# Reshaping a nanobody against a fungal exonuclease domain

The target is an exonuclease domain-containing protein from Agaricomycetes incertae sedis.

Target sequence: MSKLTSPTPALIIGLACTVVGVGPGGSTHMLASVAVVDYRGQTLLDTYVQPTMQVSDYRTATTGIVEGHLAPGSAMRFQDVQARVADLMKGKVVVGHSLWLDLSGTRVADAGAPEL

Starting nanobody: QVQLQESGGGLVQAGGSLRLSCAASGTMYRLNQTGWYRQAPGKERELVASIRKSGNIFYADSVKGRFTISRDNAKNTVYLQMNSLKPEDTAVYYCAVRAANLGEWFKRRMYWGQGTQVTVSS

Structure prediction before any mutation:
């Protein structure tokens, strides 16, 4: 019977997603910003994400996001963000990533990361 | 928790200049993005300029070429240099940051300052 060992702090990264509203009523979430930090709090990625659907509510009072943040030249394409985040998560224990799973359709790499 | 202190507002003649400062403090935090927003009476709060930790900068079209955002990381302070001011720039200017809370280093939240009045006379 094998047991998972606790990861060292150096294997831990944090993933934070910020979303805007899409669809009727603006209640559906779409990824608009991603930050990845290491265990020391050093930023590994901090980017806006270009919309894949038309935004109906930027939720600016809580997100700080406006249309210009998500424009080409300010934001990375969604596919590029997906690839970069997947690469950063390889071999890592990821915290705060459950919203990423919903928004990207990508499972977190098996590194012992807790799910919600 | 993050605390924000804006300064540098005031009354200025059209065509003049002001420099706003936003100093961030707190026991432990990680700043991801700082922005300046403004709100004129009867209008919605709008983004004026923002700067990400990476150094990437955004300006509203209404201020491009006249306003410059900059950051002093050693002081945890963000500046807004406002040149060629117009009466239309009259508003309360708010500093806002996205920062990670102590103990939740992966979760970012928006924090707002109390605002500083800028009045541009014609």
């Amino acid at each position: 019977m094998s047991k998972l060992t606790s990861p060292t702090p150096a294997l831990i990264i944090g993933l934070a997603c910020t979303v805007v509203g899409v669809g009727p009523g603006g209640s559906t979430h779409m990824l608009a910003s991603v930050a990845v930090v290491d265990y020391r709090g050093q930023t590994l990625l901090d980017t806006y994400v270009q919309p894949t659907m038309q935004v109906s509510d930027y939720r600016t009072a809580t997100t700080g996001i406006v249309e210009g943040h998500l424009a080409p030249g300010s934001a990375m394409r969604f596919q590029d963000v997906q690839a970069r985040v997947a690469d950063l998560m390889k071999g890592k224990v990821v915290v705060g990533h459950s919203l990423w799973l919903d928004l990207s359709g990508t499972r977190v790499a098996d590194a012992g990361a807790p799910e919600l | 928790q993050v605390q924000l202190q804006e300064s540098g507002g005031g009354l200025v003649q059209a065509g003049g200049s002001l420099r706003l400062s936003c100093a961030a403090s707190g026991t432990m935090y990680r700043l991801n993005q700082t922005g300046w927003y403004r709100q004129a009476p009867g209008k919605e709060r709008e983004l004026v300029a923002s700067i990400r930790k990476s150094g990437n900068i955004f300006y509203a079209d209404s201020v491009k070429g006249r306003f410059t955002i900059s950051r002093d990381n050693a002081k945890n302070t963000v500046y807004l240099q406002m040149n060629s001011l117009k009466p239309e720039d009259t508003a309360v200017y708010y500093c806002a940051v996205r920062a990670a809370n102590l103990g939740e280093w992966f979760k970012r939240r928006m924090y707002w300052g109390q605002g500083t009045q800028v009045t541009v006379s014609s």

The starting nanobody has no reliably predicted position on the target. All structures here are computed, and each change in binding reflects a model's assessment of the interface rather than a measurement. Residues are numbered sequentially along each chain, without an antibody numbering scheme. Mutations are always in the binder, mostly named with their recognition loop (CDR1, CDR2 or CDR3), and each candidate is built from and compared with the best design so far.

## Trp105→Leu

The first candidate shrinks a CDR3 tryptophan that has no defined contacts. Computed binding goes down, and the mutation is dropped. The pose remains uncertain, so contacts offer no explanation.

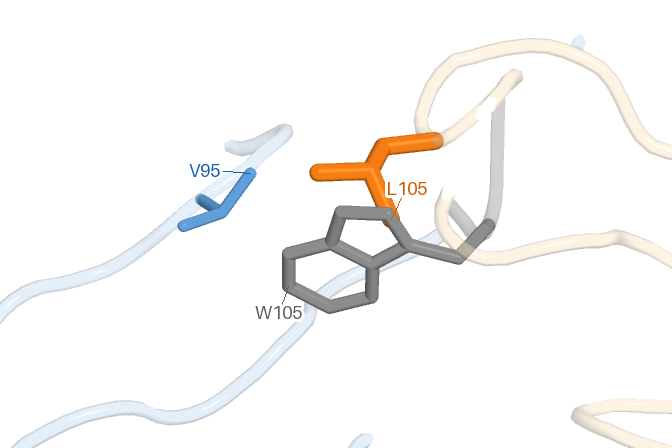
Trp105→Leu near target Val95, with the old binder laid onto the new pose; old side chains are gray, new ones orange and target residues blue. Dashes in these pictures mark polar contacts in a single prediction; the text counts only contacts that most of the models share.

## Arg52→Tyr and Phe106→Met

Neither Arg52 in CDR2 nor Phe106 in CDR3 has an established partner. With both replaced, the nanobody is predicted to bind more weakly. It still finds no settled position, and the starting design stays.

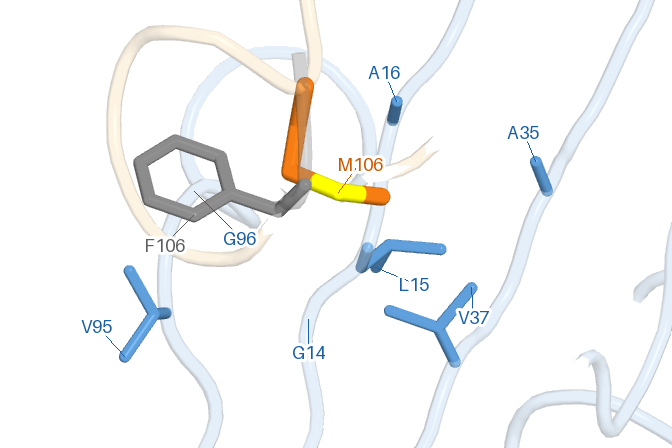
Phe106→Met with target Gly14, Val37 and Val95.

## Arg52→Leu, Phe106→Tyr and Arg108→Met

This candidate replaces the same two unplaced residues, along with Arg108 in CDR3. The modelled interface improves, and all three mutations are kept.

A defined pose emerges. Leu52 rests against target Tyr48 and His69, Tyr106 lies on target Gly14, Val95 and Gly96, and Met108 makes no consistent contact. Removing two positive charges may help the loops settle on largely uncharged surfaces, though the individual contributions are unknown.

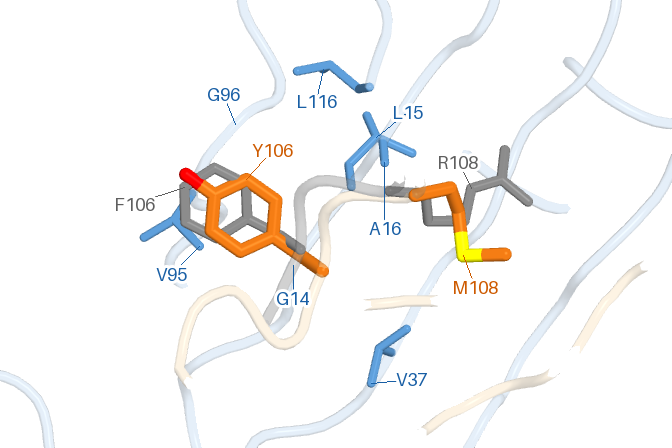
Phe106→Tyr and Arg108→Met with target Gly14, Val95 and Gly96.

## Arg30→Ile and Met110→Phe

Arg30 in CDR1 leans on target Val37, and Met110 in CDR3 on target Thr63 and Gly64. The pair of mutations is predicted to stabilize the complex and is carried forward.

Ile30 keeps the valine contact, a natural match for a nonpolar side chain. Phe110 extends to target Thr62, its ring plausibly suiting the shallow surface around a glycine. Binder Leu47 also gains target His69, while Leu52 and the Lys53 backbone engage target Asp46. Tyr106 loses target Gly14.

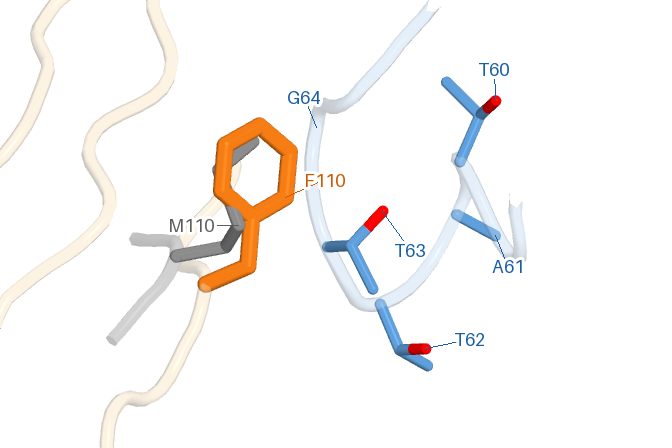
Met110→Phe with target Thr62, Thr63 and Gly64.

## Ile30→Val, Gln33→Ile and Phe58→Gly

In CDR1, Ile30 touches target Val37 and Gln33 hydrogen-bonds to target Tyr48; Phe58 in CDR2 covers target Gly68 and His69. Computed binding falls sharply, and the candidate is discarded.

The pose becomes uncertain. Stripping away the ring at 58 is a plausible cause, but the lost hydrogen bond and the shorter residue 30 may contribute.

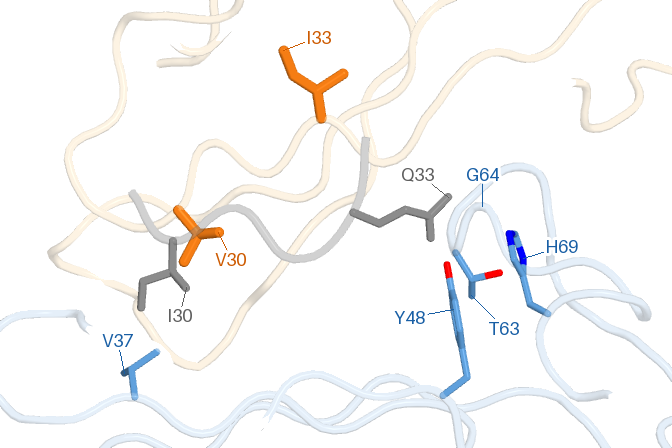
Gln33→Ile and Ile30→Val, laid onto the earlier pose, with target Val37 and Tyr48.

## Ser54→Glu and Phe58→Asp

Ser54 in CDR2 forms hydrogen bonds with target Asp46, and Phe58 again starts on target Gly68 and His69. These mutations are predicted to be strongly deleterious and are not kept.

No dependable pose survives. Glu54 would bring a negative charge up to the target's aspartate, and the short Asp58 would probably cover less than the ring did.

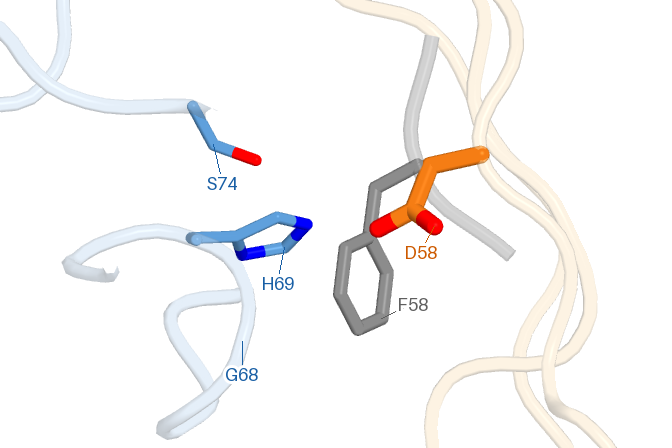
Phe58→Asp with target Gly68, His69 and Ser74.

## Asn32→Leu, Ser50→Gly and Leu52→Glu

Asn32 in CDR1 hydrogen-bonds to target Asp46. In CDR2, Ser50 hydrogen-bonds to target His69, and Leu52 lies along target Asp46, Thr47 and Tyr48. The modelled interface deteriorates greatly, leaving the best design so far unchanged.

The model cannot place this variant with confidence. Glu52 may be repelled by target Asp46, and Gly50 has no hydroxyl to offer the histidine.

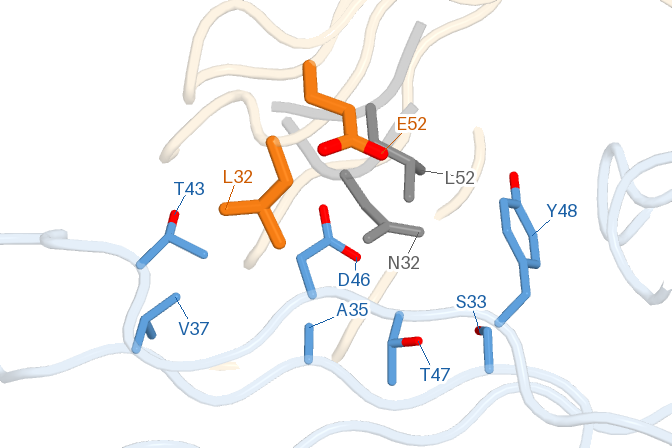
Asn32→Leu and Leu52→Glu with target Ala35, Asp46 and Tyr48.

## Leu52→Phe, Tyr106→Gly and Phe110→Tyr

Three packing residues change: Leu52 on target Asp46 to Tyr48, Tyr106 on target Gly96, and Phe110 on target Thr62 to Gly64. The candidate is predicted to bind much more weakly and is set aside.

Its position is unresolved. Gly106 removes a large contact surface, although the bulkier residue 52 or the added hydroxyl at 110 could also interfere.

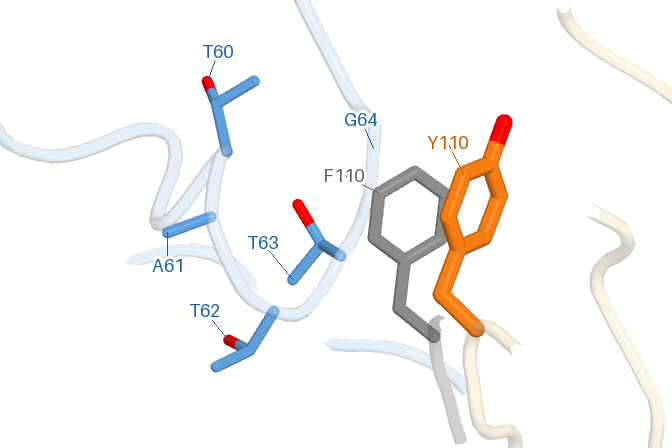
Phe110→Tyr with target Thr62, Thr63 and Gly64.

## Arg98→Tyr

Arg98 in CDR3 hydrogen-bonds to target Thr18, Ser33 and the backbone of Thr63. Replacing it is predicted to destabilize the complex severely, so arginine stays.

This mutation alone abolishes the defined pose. Arginine can donate hydrogen bonds in several directions, a role that a rigid ring with one hydroxyl probably cannot fill.

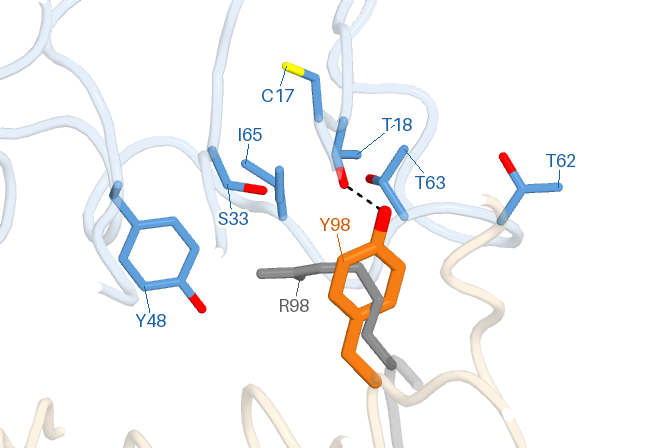
Arg98→Tyr with target Thr18, Ser33 and Thr63.

## Gln33→Arg, Asn56→Asp and Tyr106→Leu

Gln33 hydrogen-bonds to target Tyr48, Asn56 in CDR2 bonds to the backbone of target Ser74, and Tyr106 touches target Gly96. Computed binding goes down steeply, and none of the mutations is retained.

Again the pose is uncertain. Arg33 may crowd the interface, Asp56 lacks asparagine's hydrogen-bond donor, and Leu106 gives up the ring; these effects cannot be separated.

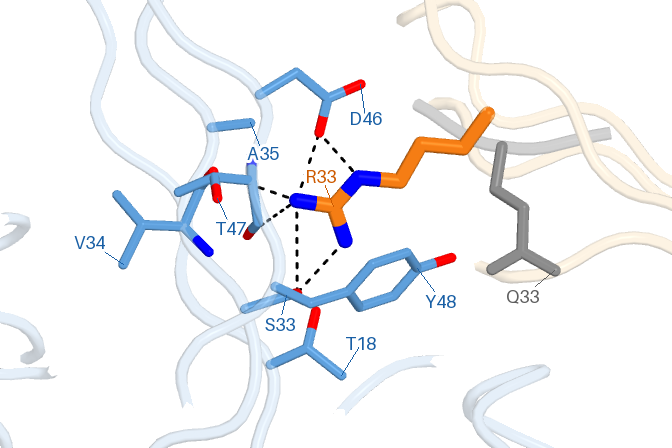
Gln33→Arg with target Asp46, Thr47 and Tyr48.

## Asn32→Leu

This time Asn32, the hydrogen-bond partner of target Asp46, is replaced alone. The mutation is predicted to be beneficial and joins the best design so far.

Leu32 packs against target Ala35, suggesting that nonpolar contact is worth more here than the hydrogen bond. Binder Trp105 and Lys107 gain contacts with target His97, Tyr106 shifts from target Gly96 toward Gly14, and Gln33 loses its bond to target Tyr48. The earlier loss with Leu32 therefore probably came from its companions, Gly50 and Glu52.

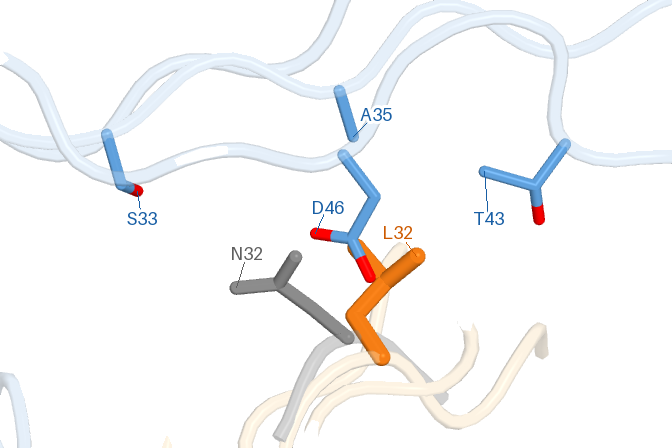
Asn32→Leu with target Ala35 and Asp46.

## Phe110→Ser

Phe110 spreads across target Thr62, Thr63 and Gly64. With serine there, the nanobody is predicted to bind far more weakly, and phenylalanine is retained.

Ser110 hydrogen-bonds to the backbone of target Thr62, and binder Gln33 and Arg98 gain bonds too. However, the ring's packing disappears, and Tyr106 loses target Gly14 and Val95. The extra hydrogen bonds apparently cannot replace a broad contact that may also hold CDR3 in place.

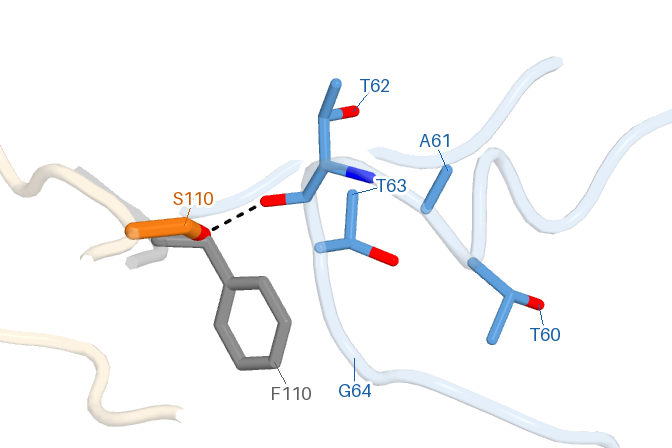
Phe110→Ser with target Thr62, Thr63 and Gly64.

## Gln33→Phe, Phe58→Glu and Trp105→Thr

Gln33 now only grazes the target, and Phe58 covers target Gly68 and His69. Trp105 touches target Val95 and makes a backbone hydrogen bond with target His97. The combination is predicted to be roughly neutral and is not adopted.

Phe33 reaches target Tyr48 and His69, while Glu58 keeps His69 and hydrogen-bonds to target Ser74. Thr105 retains target Val95, but the binder's His97 contacts vanish. Gains and losses may cancel; in this setting, neither original ring is indispensable.

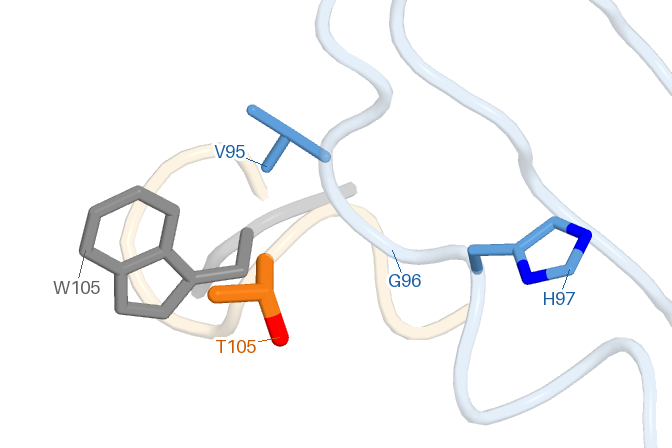
Trp105→Thr with target Val95, Gly96 and His97.

## Phe58→Leu and Trp105→Leu

The same two aromatics, Phe58 on target Gly68 and His69 and Trp105 at target Val95 and His97, become leucines. Computed binding goes up, and both are kept.

Leu58 preserves both contacts and Leu105 stays on target Val95. Binder Gln33 regains its bond to target Tyr48, while the contacts with target His97 go. Leucine seems to supply enough nonpolar surface with less bulk. Trp105→Leu was unfavorable in the starting design, so its effect may depend on context, or Leu58 may carry the gain.

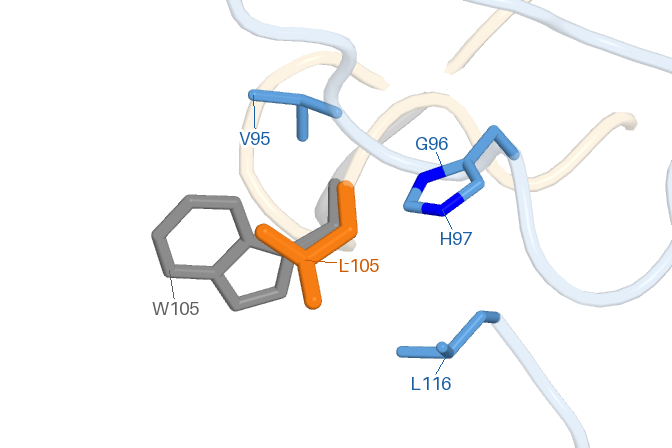
Trp105→Leu with target Val95, His97 and Leu116.

## Gln33→Asn, Ala100→Val and Tyr106→Lys

Gln33 bonds to target Tyr48, Ala100 in CDR3 just brushes target Ala16, and Tyr106 rests on target Gly14, Val37 and Val95. The modelled interface deteriorates markedly, and the candidate is dropped.

Asn33 preserves the hydrogen bond, and Val100 touches target Val37. Lys106 keeps target Gly14 and Val95 but loses Val37, and CDR2 sheds several contacts with target Asp46. A charge on the nonpolar patch under residue 106 is the likeliest liability.

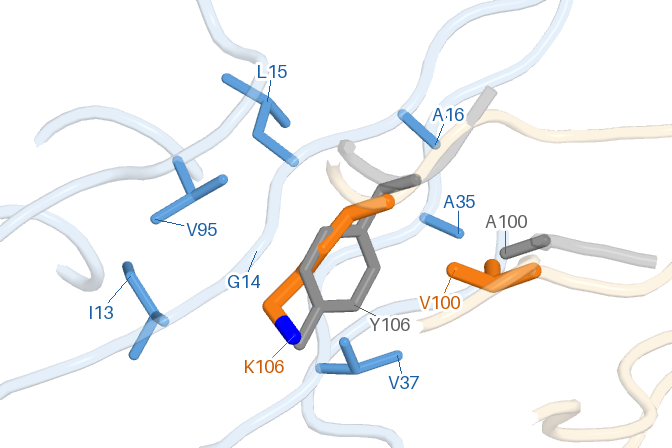
Tyr106→Lys and Ala100→Val with target Gly14, Ala16, Val37 and Val95.

## Gln33→Ser, Leu52→Met and Ala100→Val

Gln33 and Ala100 start as before, at target Tyr48 and Ala16, and Leu52 packs against target Asp46 and Tyr48. This candidate is predicted to bind more tightly and becomes the best design so far.

Val100 now packs on target Ala16, Met52 stays on target Asp46, and Ser33 scarcely reaches target Tyr48. CDR2 loses hydrogen bonds to target Asp46 and Ser74, but binder Arg98 gains a salt bridge to Asp46 and a hydrogen bond to Tyr48. The smaller residue 33 may make room for the arginine. Val100 is evidently tolerated, which points to its partners in the preceding loss.

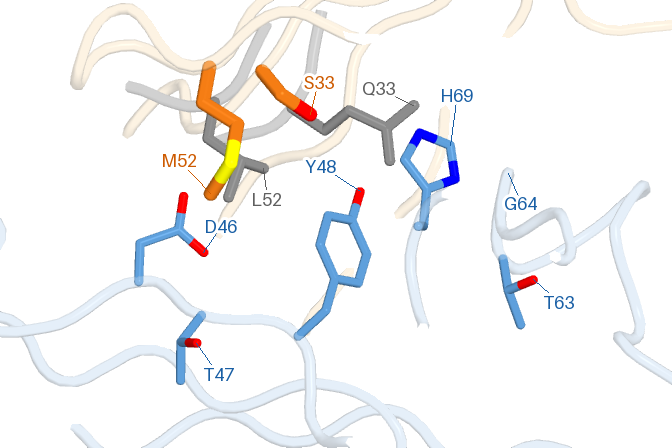
Leu52→Met and Gln33→Ser with target Asp46 and Tyr48.

## Leu58→Ser, Val100→Thr and Phe110→Glu

Leu58 contacts target Gly68 and His69, Val100 target Ala16, and Phe110 target Thr62 to Gly64. The mutations are predicted to destabilize the complex greatly and are discarded.

The defined pose is lost. Three nonpolar contacts turn polar at once, and the earlier serine result suggests that losing Phe110 could account for much of this.

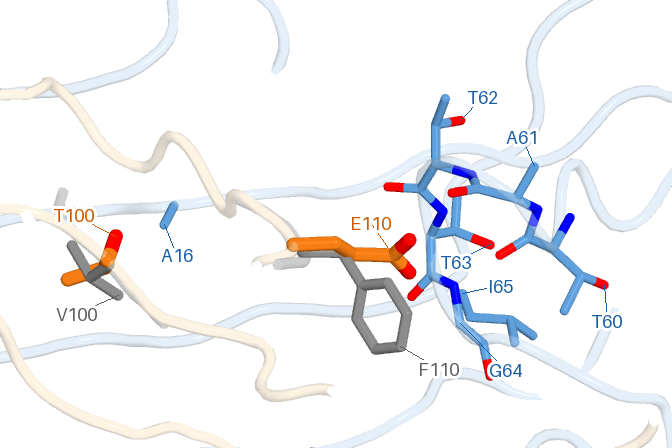
Phe110→Glu and Val100→Thr, laid onto the earlier pose, with target Ala16 and Thr62 to Gly64.

## The resulting design and what the target favors

The best design overall is the candidate that introduces Ser33, Met52 and Val100. It also carries Ile30, Leu32, Leu58, Leu105, Tyr106, Met108 and Phe110. Its modelled interface is confident, and it is predicted to bind far more tightly than the starting nanobody.

Final sequence: QVQLQESGGGLVQAGGSLRLSCAASGTMYILLSTGWYRQAPGKERELVASIMKSGNILYADSVKGRFTISRDNAKNTVYLQMNSLKPEDTAVYYCAVRAVNLGELYKMRFYWGQGTQVTVSS

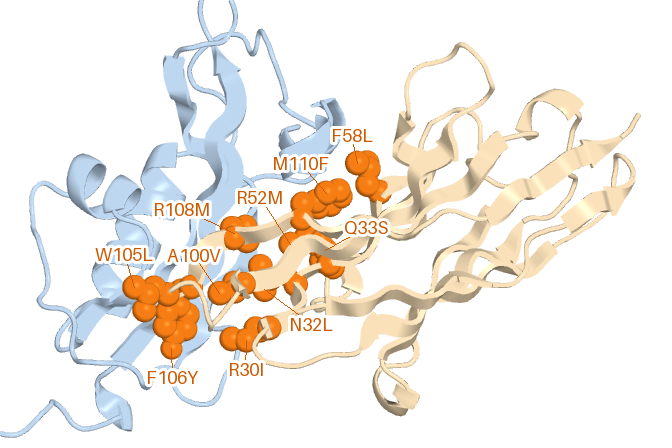
The final complex, with the target pale blue, the binder pale orange and side chains that differ from the start as orange spheres.

The predictions favor broad nonpolar packing around one polar anchor. Single mutations give the clearest support to three binder positions: Arg98, which ends up engaging target Asp46 and Tyr48; Phe110, over target Thr62 to Gly64; and Leu32, against target Ala35.

Combined mutations favor a tyrosine ring at binder position 106, on target Gly14, Val37 and Val95. They also favor nonpolar, nonaromatic side chains at 30 (target Val37), 52 (Asp46), 58 (Gly68 and His69), 100 (Ala16) and 108 (Ala16 and Cys17), with a small residue at 33. Binder Ser50 hydrogen-bonds to target His69. The unmutated framework contributes as well, with Tyr37 on target Gly64, Leu47 on target Val66 and His69, and Trp112 on target Ala61.

The predictions argue against replacing Arg98 or putting a small polar residue at 110. Less directly, they disfavor acidic residues at binder positions 52 and 54 near target Asp46, the loss of the ring at 106, and very short side chains at 58.